Client: The target is a Roadblock/LAMTOR2 domain-containing protein from Thermotogae: MDKLNRDKLESIATKVESLGEDVGLLLRLADTNGRSYGSPLPAEIPELIIALAKSTRSRSSTTIGKDMVYALPVFIEGETLIVIIYGEVREDHSFRLIKHVLERSMV

The starting binder is a nanobody: DVQLQASGGGSVQAGGSLRLSCVASQNIEDFDYMGWYRQVPGSQRERVALIFDEYTIYAGSVEGRFTISRDNAKNSIYLQMNNLKPEDSAVYYCRARSDRTYWGQGTQVTVSS

A model of the two together, with the target as the first chain:
Amino acid sequence: MDKLNRDKLESIATKVESLGEDVGLLLRLADTNGRSYGSPLPAEIPELIIALAKSTRSRSSTTIGKDMVYALPVFIEGETLIVIIYGEVREDHSFRLIKHVLERSMV
Amino acid sequence: DVQLQASGGGSVQAGGSLRLSCVASQNIEDFDYMGWYRQVPGSQRERVALIFDEYTIYAGSVEGRFTISRDNAKNSIYLQMNNLKPEDSAVYYCRARSDRTYWGQGTQVTVSS
């Protein structure tokens, strides 16, 4: 069983950020402990939404000021990671696309 | 390498319809997603529509008027554009994404009032 090392996590983070540009959302990668990879988080997020996403295996959300933030769990190479989404998601299919792209590359 | 050939652009009066086609040089099921983007001179390309599996995503400005579709047997995607408005005038680009991004050549759509 392959575990995700830091180099793989940074590569995944690059793919996450590129996908965000494609769909017009600001995306970042974190682990279930809240450690982020790739570009810095534009705002701190409550640990609660990451913990909730991990425990429920479903996306969680909150607001920071006026802005929506989501924590979307994705499953890559047997590991749970969190895609953090900054901004309002107007189309539910955007969550499906993010999971589709990132989880499709799993072996 | 992957080639995308877009076609179907042209001139039409407002309220009219056009259908864009994009043919890929490989099996389109191998891409993560495909879609249509458009660009007005002096602006960045903007997403018009994406398609992956049975799902579609549209820009708000075109929802209800445009329909993206796919024909895997022909390695093609299409954009049916109905009730066209002058603000839909742009160069339309086909895109396919996997671990790389592929762009087709643009096709001009011009909607006169």

Where do they meet?

Consultant: Mainly on helical stretches of the target, one bearing Ser18, Leu19 and Asp22, the other His93, Arg96, Leu97, His100, Val101 and Arg104, with Glu91 in a nearby loop. The binder's CDR1 reaches across both, CDR2 lies along the second, and CDR3 faces the first. Numbering is sequential along each chain, not by an antibody scheme. All structures and binding effects here come from a computer model's assessment of the interface, not from measurement.

Client: What happens with Tyr58→Leu and Arg95→Ser in the binder?

Consultant: Predicted affinity rises, and this design becomes the reference, the one new mutations are added to and compared with. Position 58 in CDR2 loses its backbone hydrogen bond to target Glu91. Position 95 in CDR3 gives up a salt bridge to target Asp22, which gains a hydrogen bond from binder Thr101. That exchange may help, but neither mutation can be credited alone.

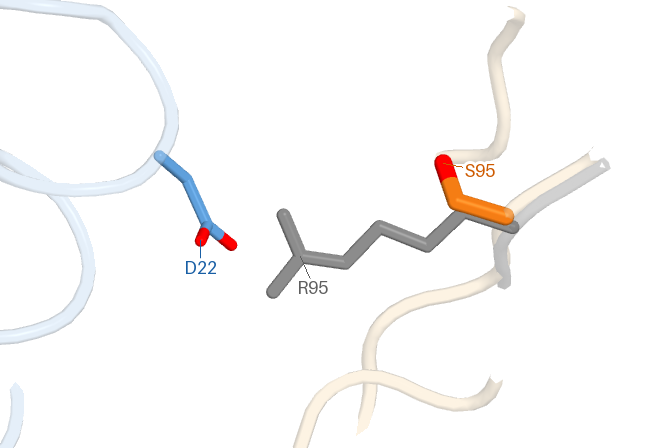
Arg95→Ser beside target Asp22, with the old side chain gray, the new one orange and target residues blue. Here and below, any dashes link polar atoms that lie close in one sampled model; the discussion ignores those that don't recur across predictions.

Client: And Tyr55→His with Leu58→Tyr?

Consultant: That ranks worse. In CDR2, Tyr55 rests against target His93 and Arg96 and hydrogen-bonds to the latter; histidine keeps only the Arg96 packing. The restored Tyr58 finds no lasting contact, and binder Ile57 leaves target Glu91. Reduced CDR2 coverage is a plausible cause.

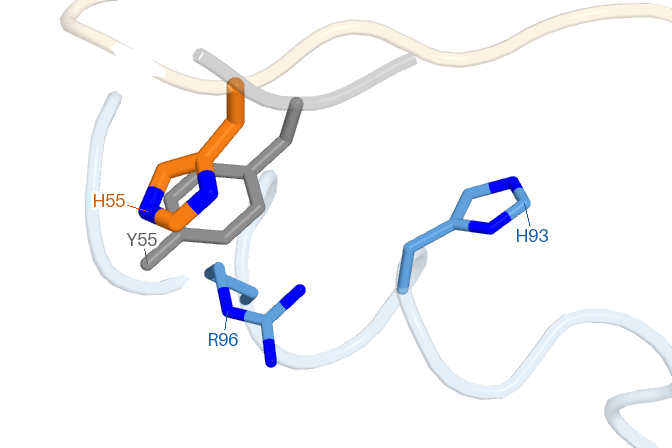
Tyr55→His with target His93 and Arg96.

Client: What about Asp53→Gly?

Consultant: Predicted affinity is essentially unchanged, so the reference stays. Glycine cannot make this CDR2 aspartate's hydrogen bond to target His100, suggesting that the bond adds little in this pose.

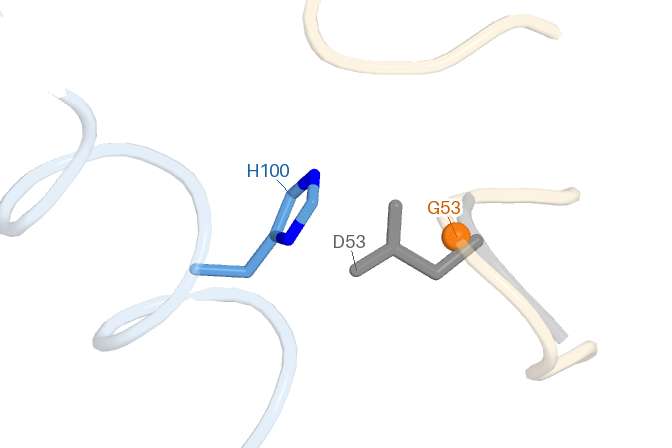
Asp53→Gly with target His100.

Client: How does Glu29→Tyr fare?

Consultant: It ranks about level and is not kept. Either side chain at this CDR1 position only grazes target Arg104, which may be why trading a charge for a ring matters so little.

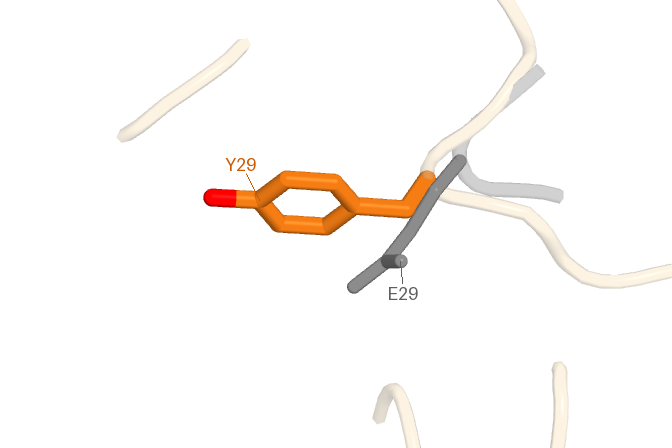
Glu29→Tyr, with no target residue near enough to draw.

Client: And Arg97→Ala?

Consultant: Predicted affinity holds steady, and the reference keeps arginine. Alanine removes this CDR3 residue's hydrogen bond to target Ser18 and its salt bridge to Asp22, while binder Thr101 settles against that aspartate. The arginine's bonds seem dispensable, perhaps because pairing charges also costs them their contact with water.

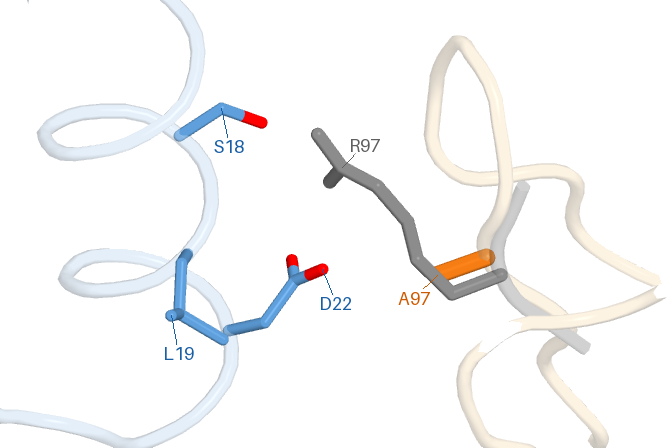
Arg97→Ala with target Ser18, Leu19 and Asp22.

Client: What does Tyr55→His do alongside Ser95→Arg?

Consultant: Predicted affinity falls. His55 again lacks the packing with target His93 and the hydrogen bond to Arg96. Arg95 recovers its salt bridge to target Asp22, but binder Tyr37 and Thr101 lose their hydrogen bonds to that residue. Histidine is a suspect, since both designs carrying it rank worse, though neither isolates it.

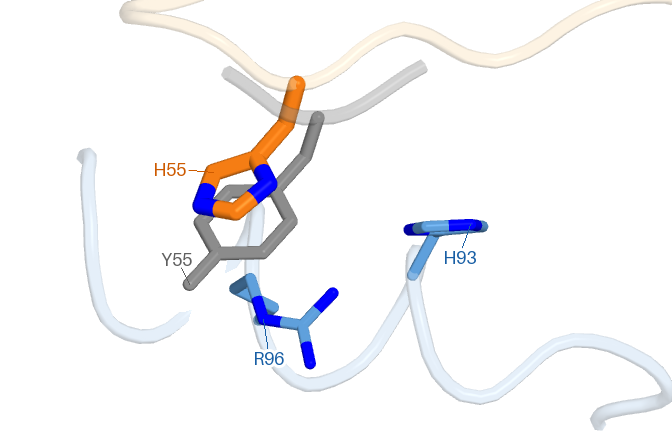
Tyr55→His beside target His93 and Arg96.

Client: And Tyr55→Leu alone?

Consultant: This design ranks worse. Leucine only brushes target Arg96, Leu97 and His100, without tyrosine's packing or hydrogen bond. Elsewhere the binder gains some contacts, including Leu50 with target Asp22, while its Asp32 and Tyr33 lose others. Position 55 appears to prefer tyrosine's broad, hydroxyl-bearing ring.

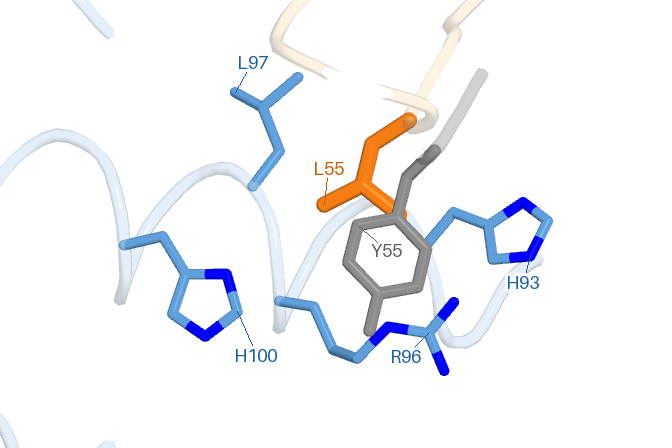
Tyr55→Leu with target His93, Arg96, Leu97 and His100.

Client: What about Phe52→Ala?

Consultant: Predicted affinity rises sharply, making this the reference, with Leu58 and Ser95 retained. In CDR2, phenylalanine lies against target His93, Arg96, Leu97 and His100, whereas alanine only skims Leu97, His100 and Val101. The binder shifts: its framework Tyr37 gains a hydrogen bond to target Asp22, and its Arg47 bonds to that residue's backbone. Binder Asp32 trades contacts with target His100, Val101 and Arg104 for packing against Ser105. The likely lesson is that the bulky ring, despite its own contacts, holds the binder out of a better fit.

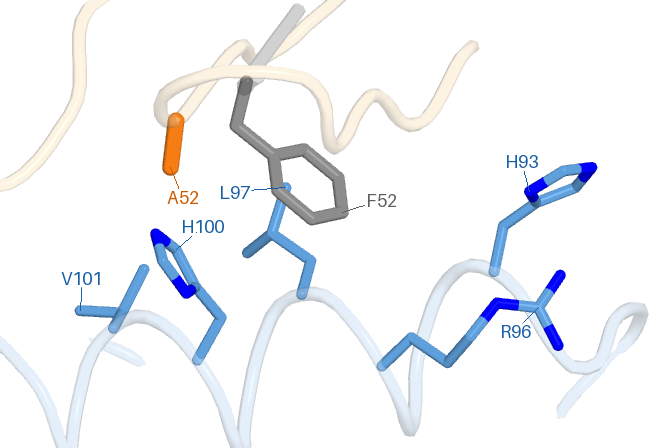
Phe52→Ala with target His93, Arg96, Leu97, His100 and Val101.

Client: How does Tyr33→Asp do?

Consultant: It ranks far worse. Tyr33 in CDR1 nestles against target Leu19, Asp22 and Val101 and hydrogen-bonds to Asp22. With aspartate, the binder cannot be placed reliably. Presumably it suffers both from losing nonpolar cover and from bringing a negative charge toward target Asp22.

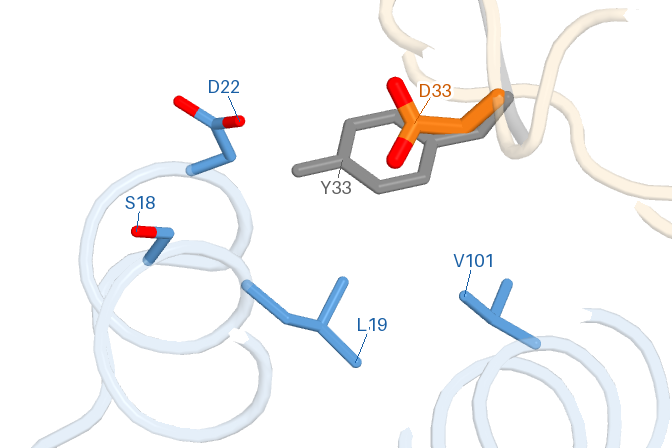
Tyr33→Asp, laid onto the reference pose, with target Ser18, Leu19, Asp22 and Val101.

Client: And Asp32→His with Ala52→Ser?

Consultant: Predicted affinity falls steeply. In the reference, Asp32 leans on target Ser105, and Ala52 sits lightly by target Leu97, His100 and Val101. The new design has no trustworthy arrangement, so contacts cannot explain the loss. A hydroxyl at 52 might suit those partly nonpolar surroundings poorly, but His32 could equally be responsible.

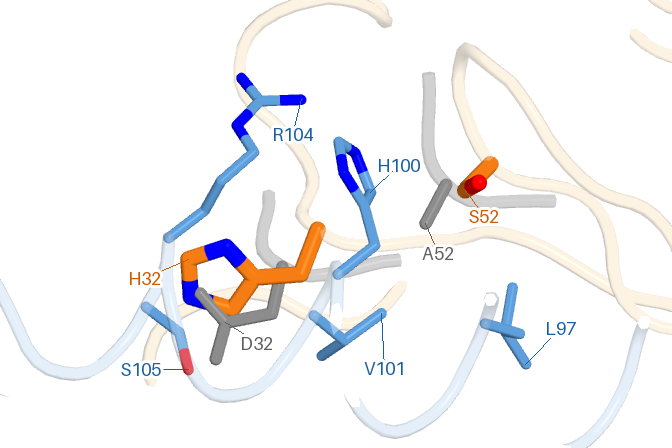
Asp32→His and Ala52→Ser with target Leu97, His100, Val101, Arg104 and Ser105.

Client: What comes of Tyr33→Glu plus Arg97→Tyr?

Consultant: The pair ranks far worse, and its placement is uncertain. Binder Arg97 has only a glancing contact with target Ser18 to lose, whereas Tyr33 spans both helical stretches. The result echoes aspartate at 33, pointing to the acid, although a cost from Tyr97 cannot be excluded.

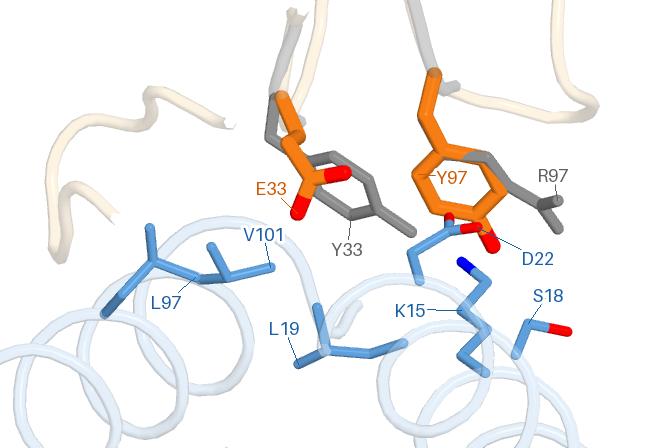
Tyr33→Glu and Arg97→Tyr, laid onto the reference pose, with target Lys15, Ser18, Leu19, Asp22, Leu97 and Val101.

Client: And Ala52→Phe with Asp53→Asn?

Consultant: There is a large fall in predicted affinity. Phe52 returns to target Arg96, Leu97 and His100, binder Asp32 resumes its earlier contacts, and binder Tyr37 loses its bond to target Asp22. Asn53 still hydrogen-bonds to target His100, but lacks the packing and the salt bridge to target Arg104 that Asp53 has in the reference. Undoing the favorable alanine probably explains much of this; asparagine's share is unknown.

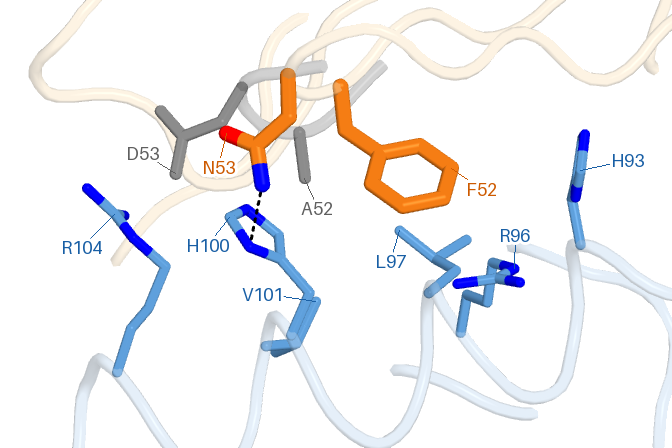
Ala52→Phe and Asp53→Asn with target His93, Arg96, Leu97, His100, Val101 and Arg104.

Client: What about Asp53→Ile with Thr56→Asn?

Consultant: That ranks far worse. Isoleucine still touches target His100, but can neither hydrogen-bond to it nor pair with Arg104. Binder position 56 stays at the fringe of target His93 and Leu97, so position 53 is the likelier cause. Glycine is tolerated there before the pose shifts, when Asp53 has no salt bridge, which suggests that a residue's value depends on the pose.

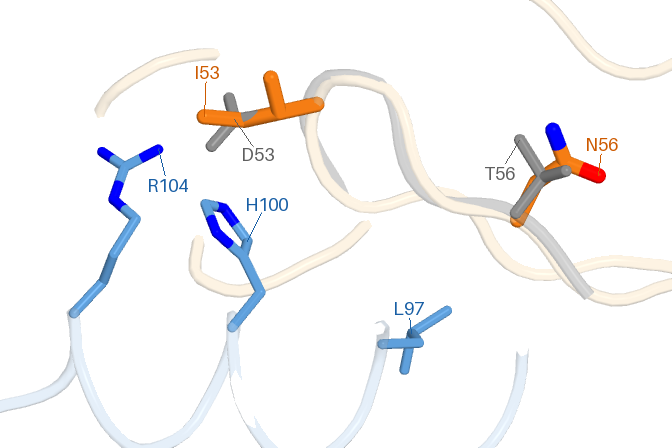
Asp53→Ile and Thr56→Asn with target Leu97, His100 and Arg104.

Client: How about Asp32→Ser and Leu50→Tyr?

Consultant: Predicted affinity falls a long way. Position 32 swaps packing against target Ser105 for a backbone hydrogen bond to Arg104. Tyr50 keeps leucine's contacts with target Asp22 and Val23 and adds a bond to the Asp22 backbone. However, binder Tyr37 loses its bond to Asp22, binder Arg47 rearranges its contacts, and binder Asp53 stops packing against Arg104. The larger ring may disturb its neighbors, though the two mutations' effects are not separable.

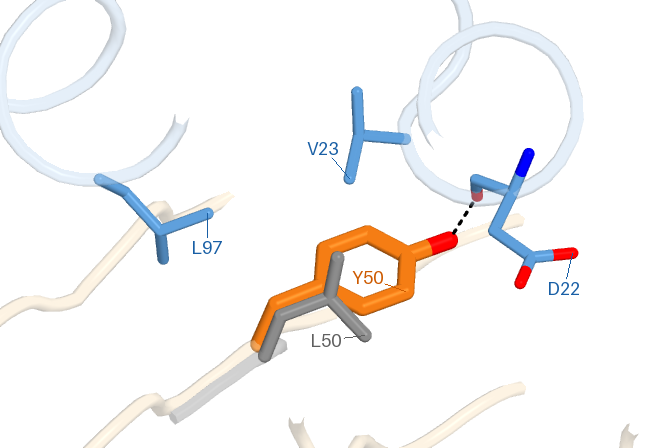
Leu50→Tyr with target Asp22, Val23 and Leu97.

Client: And Arg97→Lys?

Consultant: The ranking hardly moves, and the reference stands. Lysine hydrogen-bonds to target Ser18, which arginine only brushes in this pose. As with alanine, binder position 97 seems to have little influence.

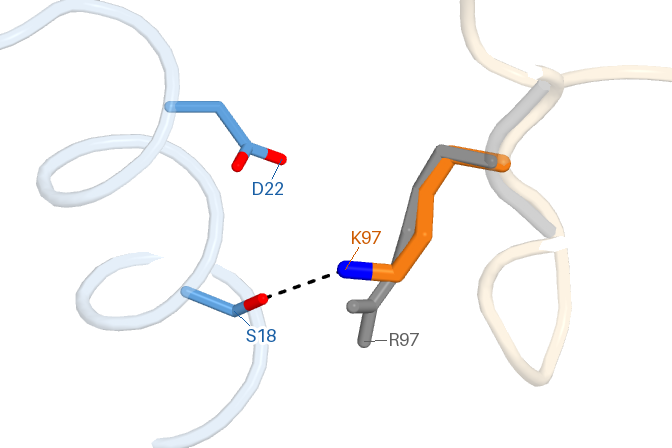
Arg97→Lys with target Ser18 and Asp22.

Client: What happens with Tyr33→Phe and Ile57→Leu?

Consultant: The design ranks far worse. Phe33 preserves the packing with target Leu19, Asp22 and Val101, but has no hydroxyl to bond to Asp22. In CDR2, Ile57 fits against target Val23, His93, Ser94 and Leu97, while leucine reaches only Glu91 and His93. Binder Glu29 also loses its backbone bond to target Arg104, and binder Leu50 parts from target Val23. The missing hydroxyl, the altered branching or both could be at fault.

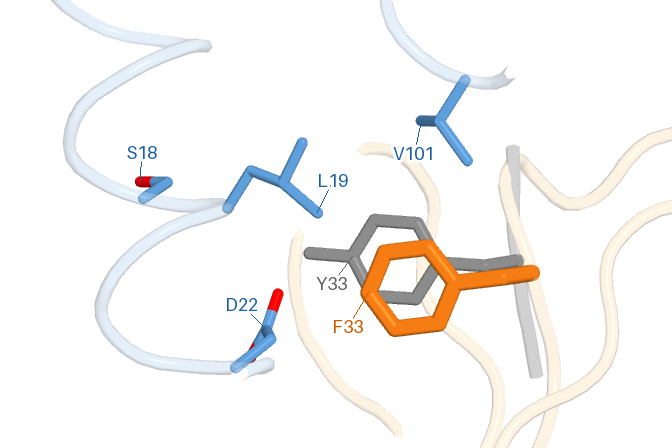
Tyr33→Phe with target Ser18, Leu19, Asp22 and Val101.

Client: And Tyr55→Leu on the current reference?

Consultant: Predicted affinity falls. Leucine meets target Arg96, Leu97 and His100 just as tyrosine does, and binder Ala52 gains packing with target Leu97, so the contacts do not explain the drop. Still, tyrosine outranks leucine in both poses.

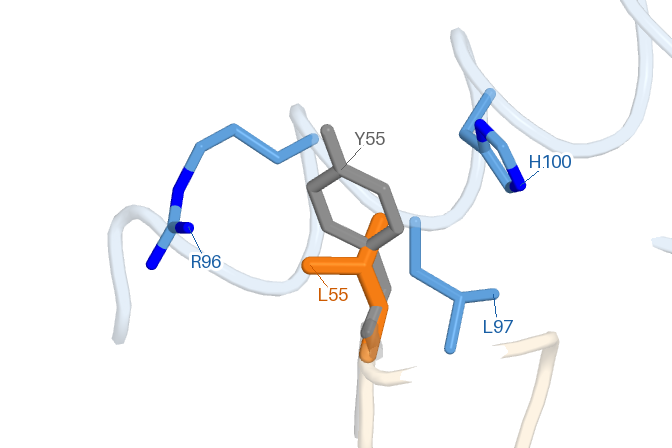
Tyr55→Leu with target Arg96, Leu97 and His100.

Client: Which design is best overall?

Consultant: The one carrying Phe52→Ala, Tyr58→Leu and Arg95→Ser. It ranks far better than the start, and its interface is predicted with confidence. Its sequence is: DVQLQASGGGSVQAGGSLRLSCVASQNIEDFDYMGWYRQVPGSQRERVALIADEYTILAGSVEGRFTISRDNAKNSIYLQMNNLKPEDSAVYYCSARSDRTYWGQGTQVTVSS

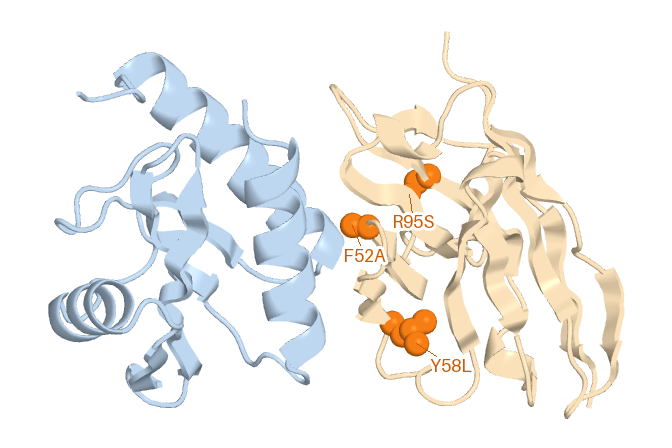
The whole final complex, target pale blue and binder pale orange, with side chains that differ from the start as orange spheres.

Client: So what does this target want from a binder?

Consultant: The predictions favor a small residue, alanine, at binder position 52, apparently so that the surrounding surface can seat well. They favor tyrosine at 33, covering target Leu19 and Val101 while bonding to Asp22, and tyrosine at 55, against target Arg96, Leu97 and His100. Paired mutations suggest, less firmly, aspartate at 53 for target His100 and Arg104, leucine at 50 and isoleucine at 57 around target Val23, and keeping binder Asp32. The framework's Tyr37 and Arg47 supply hydrogen bonds around target Asp22, and the CDR1 backbone holds target Arg104. Binder Leu58 and Ser95 are favored as a pair, while positions 29 and 97 tolerate the single mutations tried.

The predictions argue against an acid at 33, phenylalanine at 52, and leucine or probably histidine at 55. They also counsel caution about removing the hydroxyl at 33 or the charge at 53, or adding bulk at 50.